The target is a YdhG-like domain-containing protein from Dactylosporangium, or possibly one domain of it. Its binding site is a face of beta strands bordered by loops, with aromatic side chains and several arginines.

Target sequence: MTGDGEPSGFEELLAEHCASIGALTRHLREVILAARPDLTERVYRGWPGLGFHHPSRGCIAAVYPARDHVSVGFEHGADLPDPHGLLEGTGRRLRYLRFKPDDSAPTHEHLIEYLALATA

The starting design is a helical minibinder of 64 residues: GPSREELERELRFLVISLEYAADEGADPETARRIREFLAGASRGDPRELVREAERLLDEVDRKR

Predicted structure:
């Protein structure tokens, strides 16, 4: 069992959401960690979410569960190519993908692709 | 322009980046300014808050 690998406060973050949002959040976390094992994760409680950080580059990505979706944001997302037209956001820096607990796009395979673009 | 909902969503993500920068990456003066910003971030015009958050992150990036 690897349950002691979860960050402090993660269970509290998920407890505020329904089971499908919690499962989706956990799944997306696992995808990010597999794609980027060099990042460290941190749960944020004031503005609840899960951040993924690089020691010299800062926050690379963050996961924000909401009532009916989970967003994955990229701090420098405005610089990313958007080959599938799935990035949302209008600011100078942030773009995000909005995931639903169903088969619709974006999928975890899209997340892997955008994570690879974010690390290039 | 962006809707209020979009701005608030963007602000939530920018806050995560700023909190990390203040704790781990930024020099002490920049960290102090970030913490002052975060203390007031629940109040004010979300468009202005997003722009200030972006300026602070730009400063963190330049000093990196």
């Amino acid at each position: 069992m690897t349950g002691d690998g979860e960050p402090s406060g993660f269970e509290e973050l998920l407890a505020e959401h329904c089971a499908s949002i919690g499962a989706l959040t956990r799944h997306l976390r696992e995808v990010i960690l597999a794609a980027r094992p060099d990042l460290t994760e941190r749960v944020y409680r004031g503005w609840p979410g899960l951040g993924f950080h690089h020691p010299s580059r800062g926050c690379i990505a963050a996961v924000y569960p909401a009532r009916d979706h989970v967003s994955v944001g990229f701090e420098h997302g405005a610089d990313l190519p958007d080959p599938h037209g799935l990035l949302e956001g209008t600011g100078r820096r942030l773009r995000y993908l909005r995931f639903k607990p169903d088969d619709s796009a974006p999928t975890h395979e899209h997340l892997i692709e955008y994570l690879a673009l974010a690390t290039a | 322009g962006p809707s209020r909902e979009e701005l608030e969503r963007e602000l939530r993500f920018l806050v995560i980046s700023l909190e990390y920068a203040a704790d781990e990456g930024a020099d002490p003066e920049t960290a102090r300014r970030i913490r002052e910003f975060l203390a007031g971030a629940s109040r004010g015009d979300p468009r202005e808050l997003v722009r200030e958050a972006e300026r602070l992150l730009d400063e963190v990036d330049r000093k990196r």

The binder's first helix lies across the strands, placing Phe13 against target Ala62, Tyr64, Gly73 and Leu94, while its third helix meets the target loop carrying Arg92 and Arg93. Every structure here, and every gain, loss or tie, is a computational estimate rather than a measurement. Each mutant is built on and compared with the best design so far, called the baseline.

Does Phe13Trp + Arg64Glu strengthen or weaken the complex with the target?

Prediction: It weakens it greatly. Binder Phe13 fits against the target's strands, and the terminal Arg64 rests on target Arg57. The mutant cannot be placed reliably on the target. Tryptophan may be too bulky for the phenylalanine's seat, but the charge reversal could also contribute.

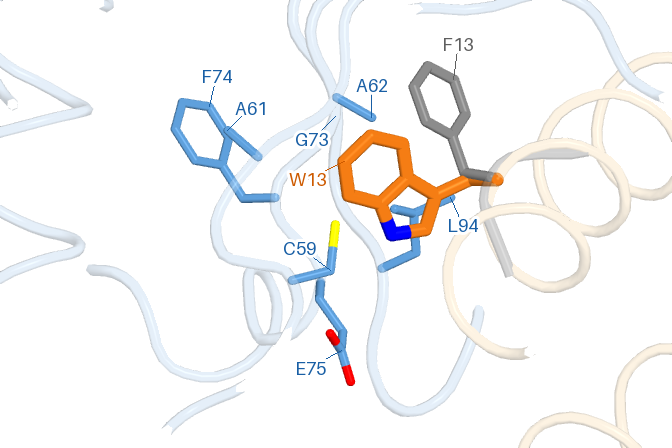
Phe13Trp overlaid on the baseline pose, with the old side chain gray, the new one orange, and target residues including Ala62, Gly73 and Leu94 blue. Each close-up shows one of several predicted models, with close polar atoms joined by dashes; the text follows the consensus of the predictions, so the two can differ.

Would you rate Arg12Phe + Ala41Leu as positive, negative or null for affinity?

Prediction: Null, most likely, so the baseline stays. Binder Phe12 keeps the arginine's packing against target Trp47 and Tyr64 and adds Gly49 and Val63, but gives up the hydrogen bond to Tyr64. Leu41, on the binder's second helix, settles against Trp47. The added hydrophobic contact may simply offset what is lost.

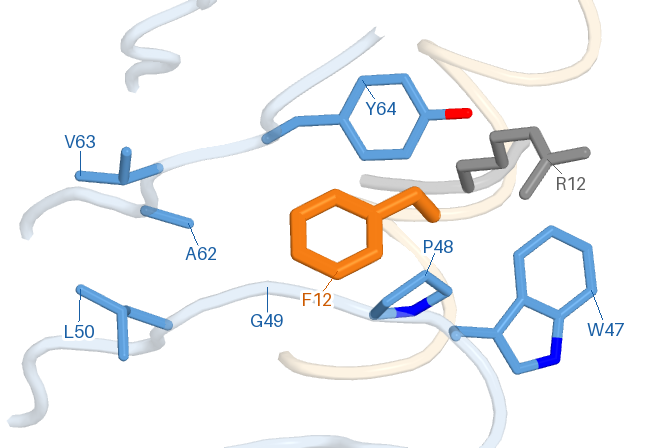
Arg12Phe beside target Trp47, Gly49, Val63 and Tyr64.

Imagine a binder that differs from the baseline only by Tyr20Gln + Leu57Gln. How would its affinity compare?

Prediction: Far lower. In the baseline, binder Tyr20 lies against target His53 and Gly58, and binder Leu57 against target Arg93. With flexible, polar glutamines in both places, no dependable bound arrangement emerges. Lost packing is a plausible cause, though this mutant cannot tell us which position matters more.

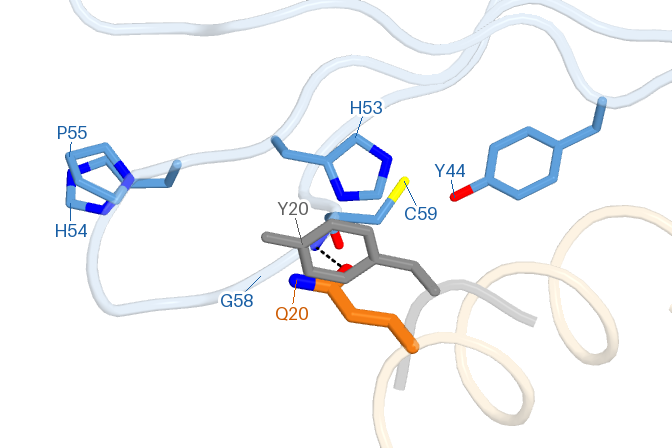
Tyr20Gln with target Tyr44, His53, Gly58 and Cys59.

How is binding affected by Ser17Phe + Arg51Glu?

Prediction: Positively, and both mutations enter the baseline. Ser17, on the binder's first helix, hydrogen-bonds to target Glu75. Phenylalanine trades that bond for packing against target Cys59, Ala62, Phe74, Glu75 and Leu94, apparently filling a largely nonpolar space. Binder position 51 has no lasting target contact before or after, so the ring is the likelier contributor, although the two are not tested apart.

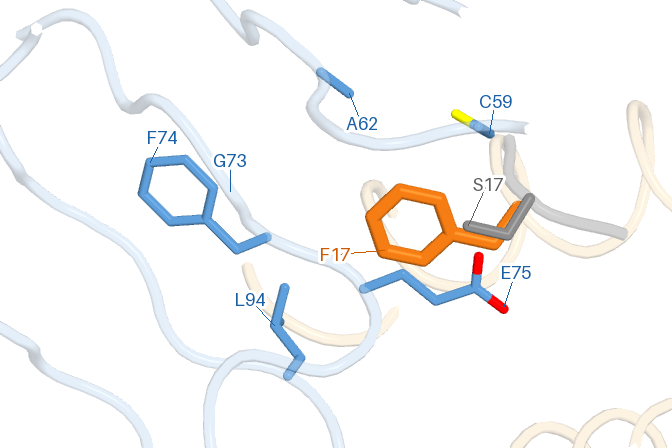
Ser17Phe among target Cys59, Ala62, Phe74, Glu75 and Leu94.

How would you characterise the impact of Glu10Ile + Asp61Ser on the bound state?

Prediction: It is strongly destabilised. Binder Ile10 still touches target Leu94 but loses the glutamate's hydrogen bonds to target Thr90. On the third helix, Ser61 replaces a salt bridge to target Arg93 with a hydrogen bond. These polar losses seem to outweigh any relief from removing a negative charge near target Glu75.

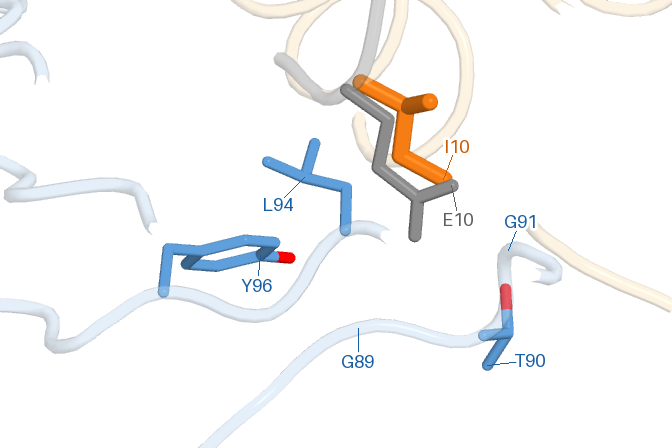
Glu10Ile next to target Thr90, Gly91 and Leu94.

How should the Glu19Ala mutant rank against the baseline in binding the target?

Prediction: Level with it, and the mutation is not kept. At this position on the binder's first helix, both side chains lean on target Tyr44. The glutamate makes no salt bridge or hydrogen bond to the target in this baseline, which may explain why alanine can stand in.

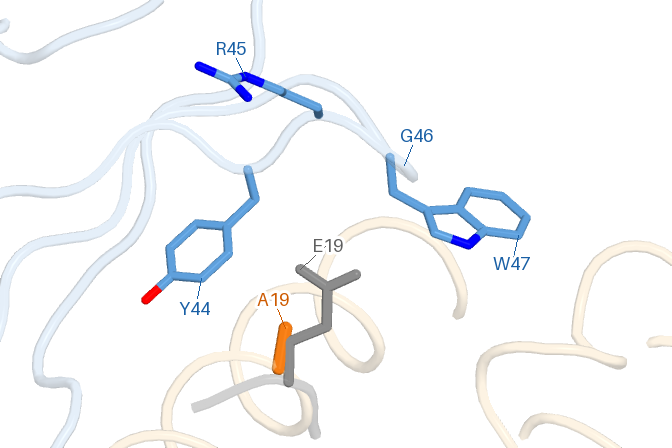
Glu19Ala alongside target Tyr44, Arg45, Gly46 and Trp47.

Does Glu10Lys + Glu54Asp make the complex stronger or weaker?

Prediction: Weaker. Binder Lys10 retains contact with target Leu94 and the backbone of Thr90, but loses the hydrogen bond to that threonine's side chain. The shorter binder Asp54 shifts its salt bridge from target Arg92 to Arg93 and releases the Arg92 backbone. Either change could loosen the hold on this loop.

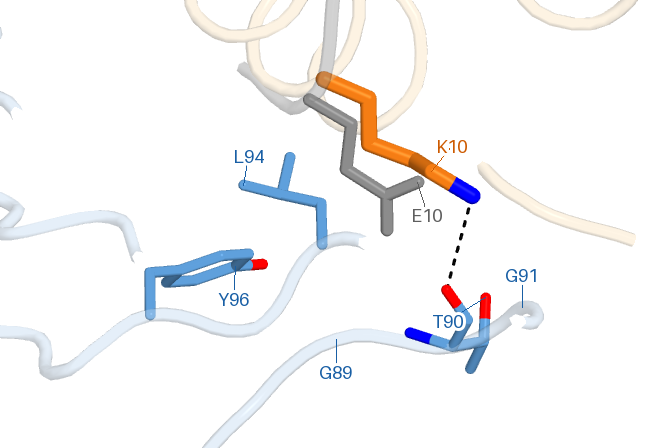
Glu10Lys near target Thr90, Leu94 and Tyr96.

Is Ile16Ala positive, negative or null for affinity?

Prediction: Positive, most likely, and it joins the baseline. Ile16, midway along the binder's first helix, contacts target Tyr44, Gly49 and Ala62, whereas alanine contacts Tyr44 and Tyr64. Some neighbouring contacts disappear, but binder Glu19 now reaches target Arg45, and binder Arg12 bonds to target Tyr64 through its backbone instead of its side chain. A smaller residue seems to let the helix settle more favorably against the loop.

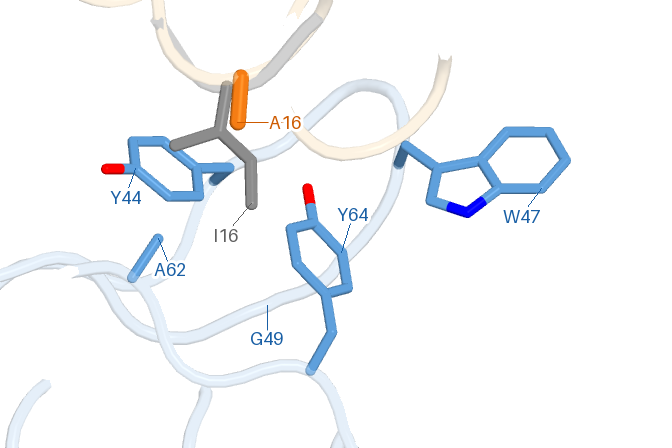
Ile16Ala amid target Tyr44, Gly49, Ala62 and Tyr64.

Suppose the only change to the baseline is Asp23Glu. How would affinity compare?

Prediction: It would be lower. Asp23, near the end of the binder's first helix, forms salt bridges with target Arg42 and Arg45. Glutamate keeps only the one to Arg42, and binder Glu19 loses its bridge to Arg45 too. Since the charge is unchanged, this network appears sensitive to side-chain length.

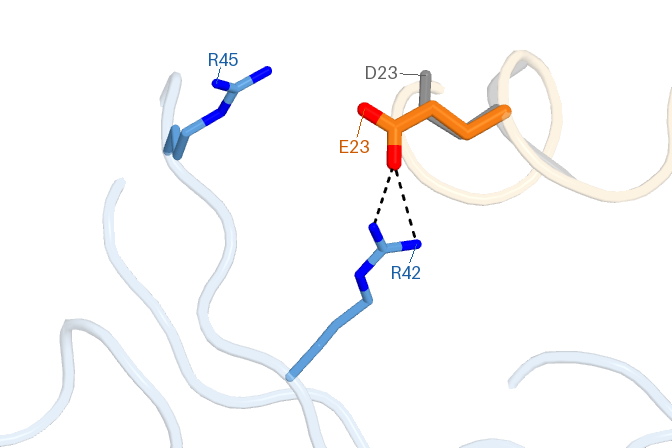
Asp23Glu with target Arg42 and Arg45.

How does binding respond to Arg9Asp + Asp23Tyr?

Prediction: Very negatively. Binder Arg9 rests against target Tyr96 and hydrogen-bonds to it. Aspartate does neither and only grazes target Arg98, despite their opposite charges. Binder Tyr23, meanwhile, forfeits the salt bridges to target Arg42 and Arg45. The first helix loses attachments at both ends of its binding face, and both losses may count.

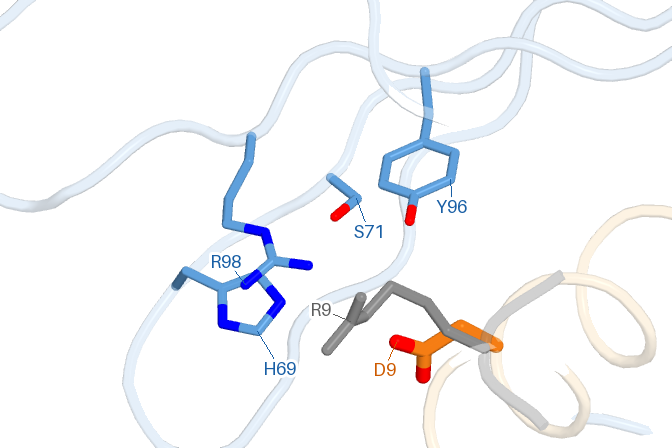
Arg9Asp beside target His69, Tyr96 and Arg98.

What does Glu19Ala + Arg64Leu do to the bound state?

Prediction: It destabilises it severely. In the current baseline, binder Glu19 touches target Tyr44, pairs with Arg45 and hydrogen-bonds to the backbone of Arg45 and Gly46. Alanine loses all of this, while binder Leu64 loses only glancing contacts. Glu19Ala was neutral earlier, so Ile16Ala may have given the glutamate a larger role, though Arg64Leu cannot be ruled out.

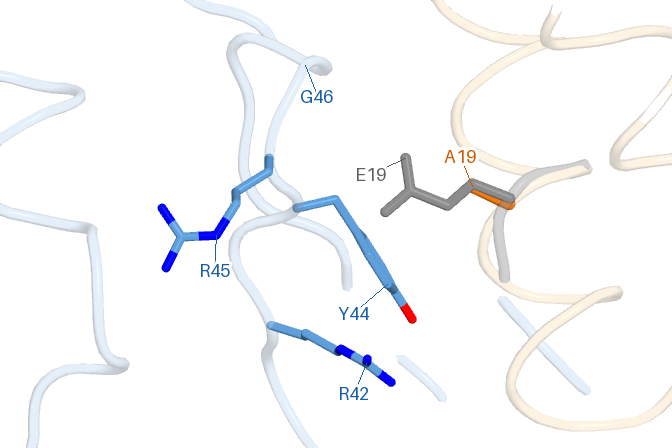
Glu19Ala with target Arg42, Tyr44, Arg45 and Gly46.

Where does the Glu19His mutant rank relative to the baseline?

Prediction: Below it. Histidine merely brushes target Arg45, without the glutamate's salt bridge or hydrogen bonds, and binder Asp23 also loses its bridge to that arginine. This single mutation supports the idea that an acid at binder position 19 now helps hold the target loop.

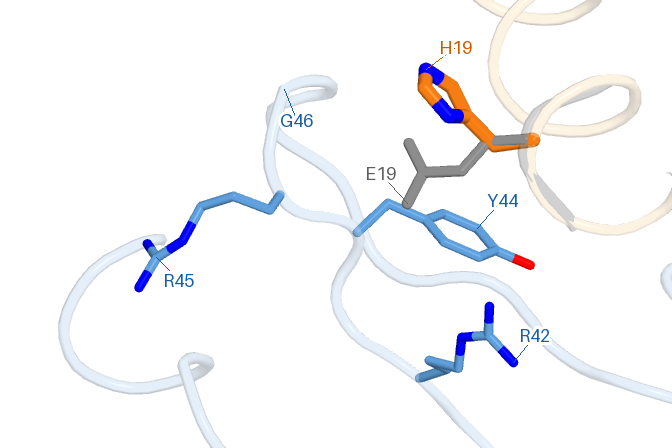
Glu19His near target Tyr44, Arg45 and Gly46.

Will Tyr20Trp + Glu24Asp strengthen or weaken the complex?

Prediction: It weakens it greatly. Binder Trp20 keeps contact with target Arg42 and His53, exchanges Gly58 for Tyr44 and Cys59, and adds a hydrogen bond to His53. The shorter binder Asp24 loses the salt bridge to Arg42. That loss or the bulkier ring may be responsible, but the contacts do not readily explain so large a drop.

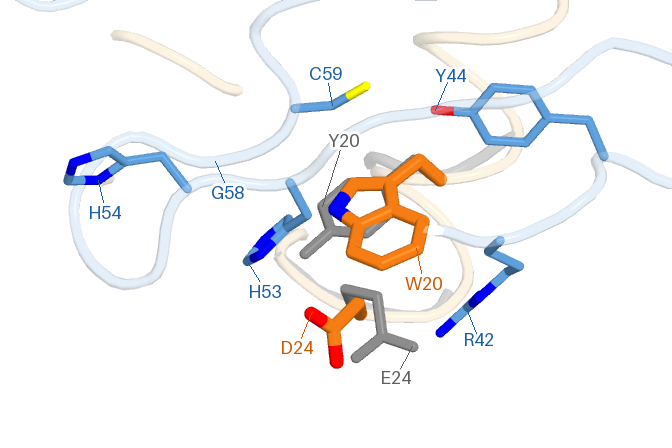
Tyr20Trp + Glu24Asp among target Arg42, Tyr44, His53 and Cys59.

How would you rate Ala16Gly + Asp58Trp for affinity: positive, negative or null?

Prediction: Null, most likely, and neither is kept. Binder Gly16 only skims target Tyr44 and Tyr64, and binder Trp58 gives up salt bridges to target Arg92 and Arg93. New contacts may compensate: binder Val15 meets target Trp47, while binder Leu14 and Glu54 gain interactions with Arg93.

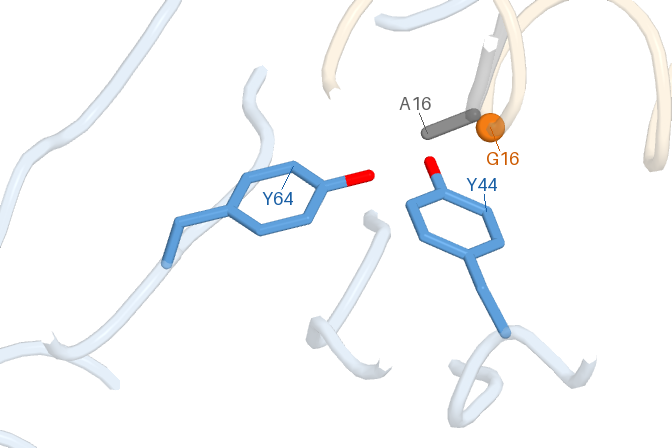
Ala16Gly next to target Tyr44 and Tyr64.

Picture the baseline with Leu57Gln alone. How would its affinity compare?

Prediction: Far lower. Leu57, on the binder's third helix, lies against target Arg93. Glutamine turns to hydrogen-bond with target Glu75 instead, and binder Glu54 also stops packing against Arg93. Arginine has a hydrocarbon stem as well as a charged tip, and this one seems to favor a nonpolar neighbour. This mutation could also account for the earlier result with Tyr20Gln.

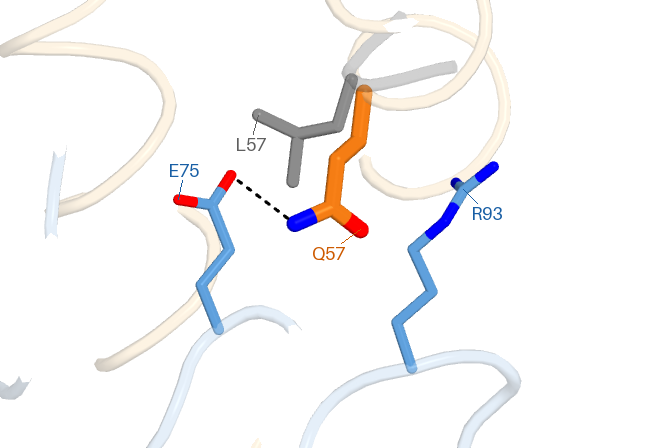
Leu57Gln with target Glu75 and Arg93.

How is binding affected by Phe17Met + Glu54Val?

Prediction: Very negatively. Binder Phe17 normally sits against target Cys59, Glu75 and Leu94, while binder Glu54 holds target Arg92 by a salt bridge and a hydrogen bond. The mutant has no trustworthy placement, so its contacts are unknown. Losing the flat ring, the acid or both could be the cause.

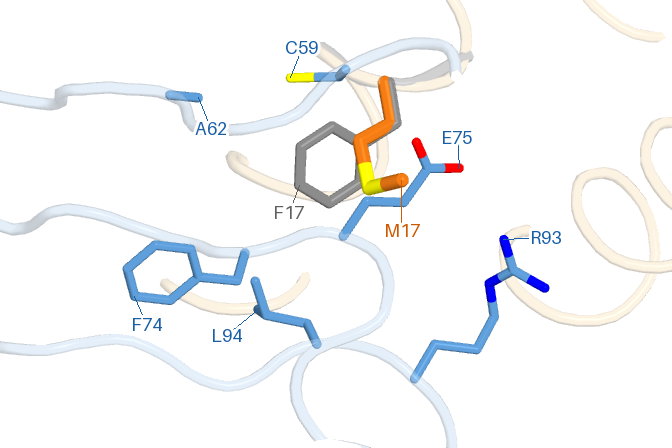
Phe17Met overlaid on the baseline pose, with target Cys59, Phe74, Glu75 and Leu94.

How would you describe the effect of Arg12Lys + Arg55Asp on the bound state?

Prediction: It is stabilised, and both mutations are kept. Binder Lys12 preserves the contact with target Trp47 and the backbone hydrogen bond to target Tyr64, and adds packing against that tyrosine. On the third helix, Asp55 replaces a positive charge near target Arg92 with a salt bridge to it. Closer packing and better charge matching may both help, but their shares are unknown.

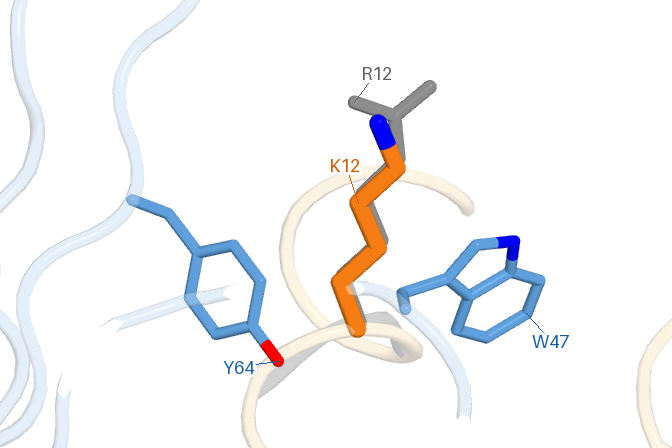
Arg12Lys beside target Trp47 and Tyr64.

This mutant is the best design overall. It carries Arg12Lys + Ile16Ala + Ser17Phe + Arg51Glu + Arg55Asp, has a confidently modelled interface, and is predicted to bind far better than the start.

Final sequence: GPSREELERELKFLVAFLEYAADEGADPETARRIREFLAGASRGDPRELVEEAEDLLDEVDRKR

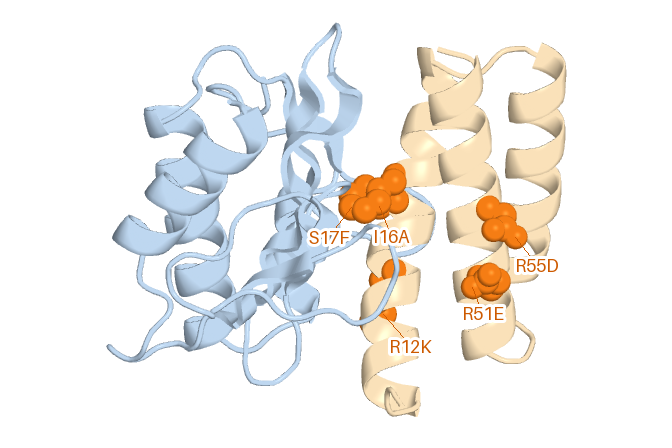
The whole final complex, with the target pale blue, the binder pale orange, and side chains that differ from the start as orange spheres.

Against this target, the predictions favor a first helix with an aromatic centre: Phe13 and Phe17 against the strands, Tyr20 by target His53, and a small residue such as alanine at position 16. Around it, binder Leu11, Lys12 and Val15 meet target Trp47, while binder Arg9 and Glu10 hydrogen-bond to target Tyr96 and Thr90, respectively. At the edges, the predictions favor acids facing arginines: binder Glu19, Asp23 and Glu24 toward target Arg42 and Arg45, and binder Glu54, Asp55 and Asp61 toward target Arg92 and Arg93, with nonpolar Leu57 alongside. Binder Asp58 appears more replaceable.

The clearest changes to avoid, each predicted to weaken binding on its own, are glutamine at binder position 57, a longer acid at 23, and histidine at 19 once Ala16 is present. Enlarging the rings at 13 or 20, or replacing Arg9, Glu10, Phe17 or Glu54, also looks unfavorable, though that evidence comes only from paired mutations.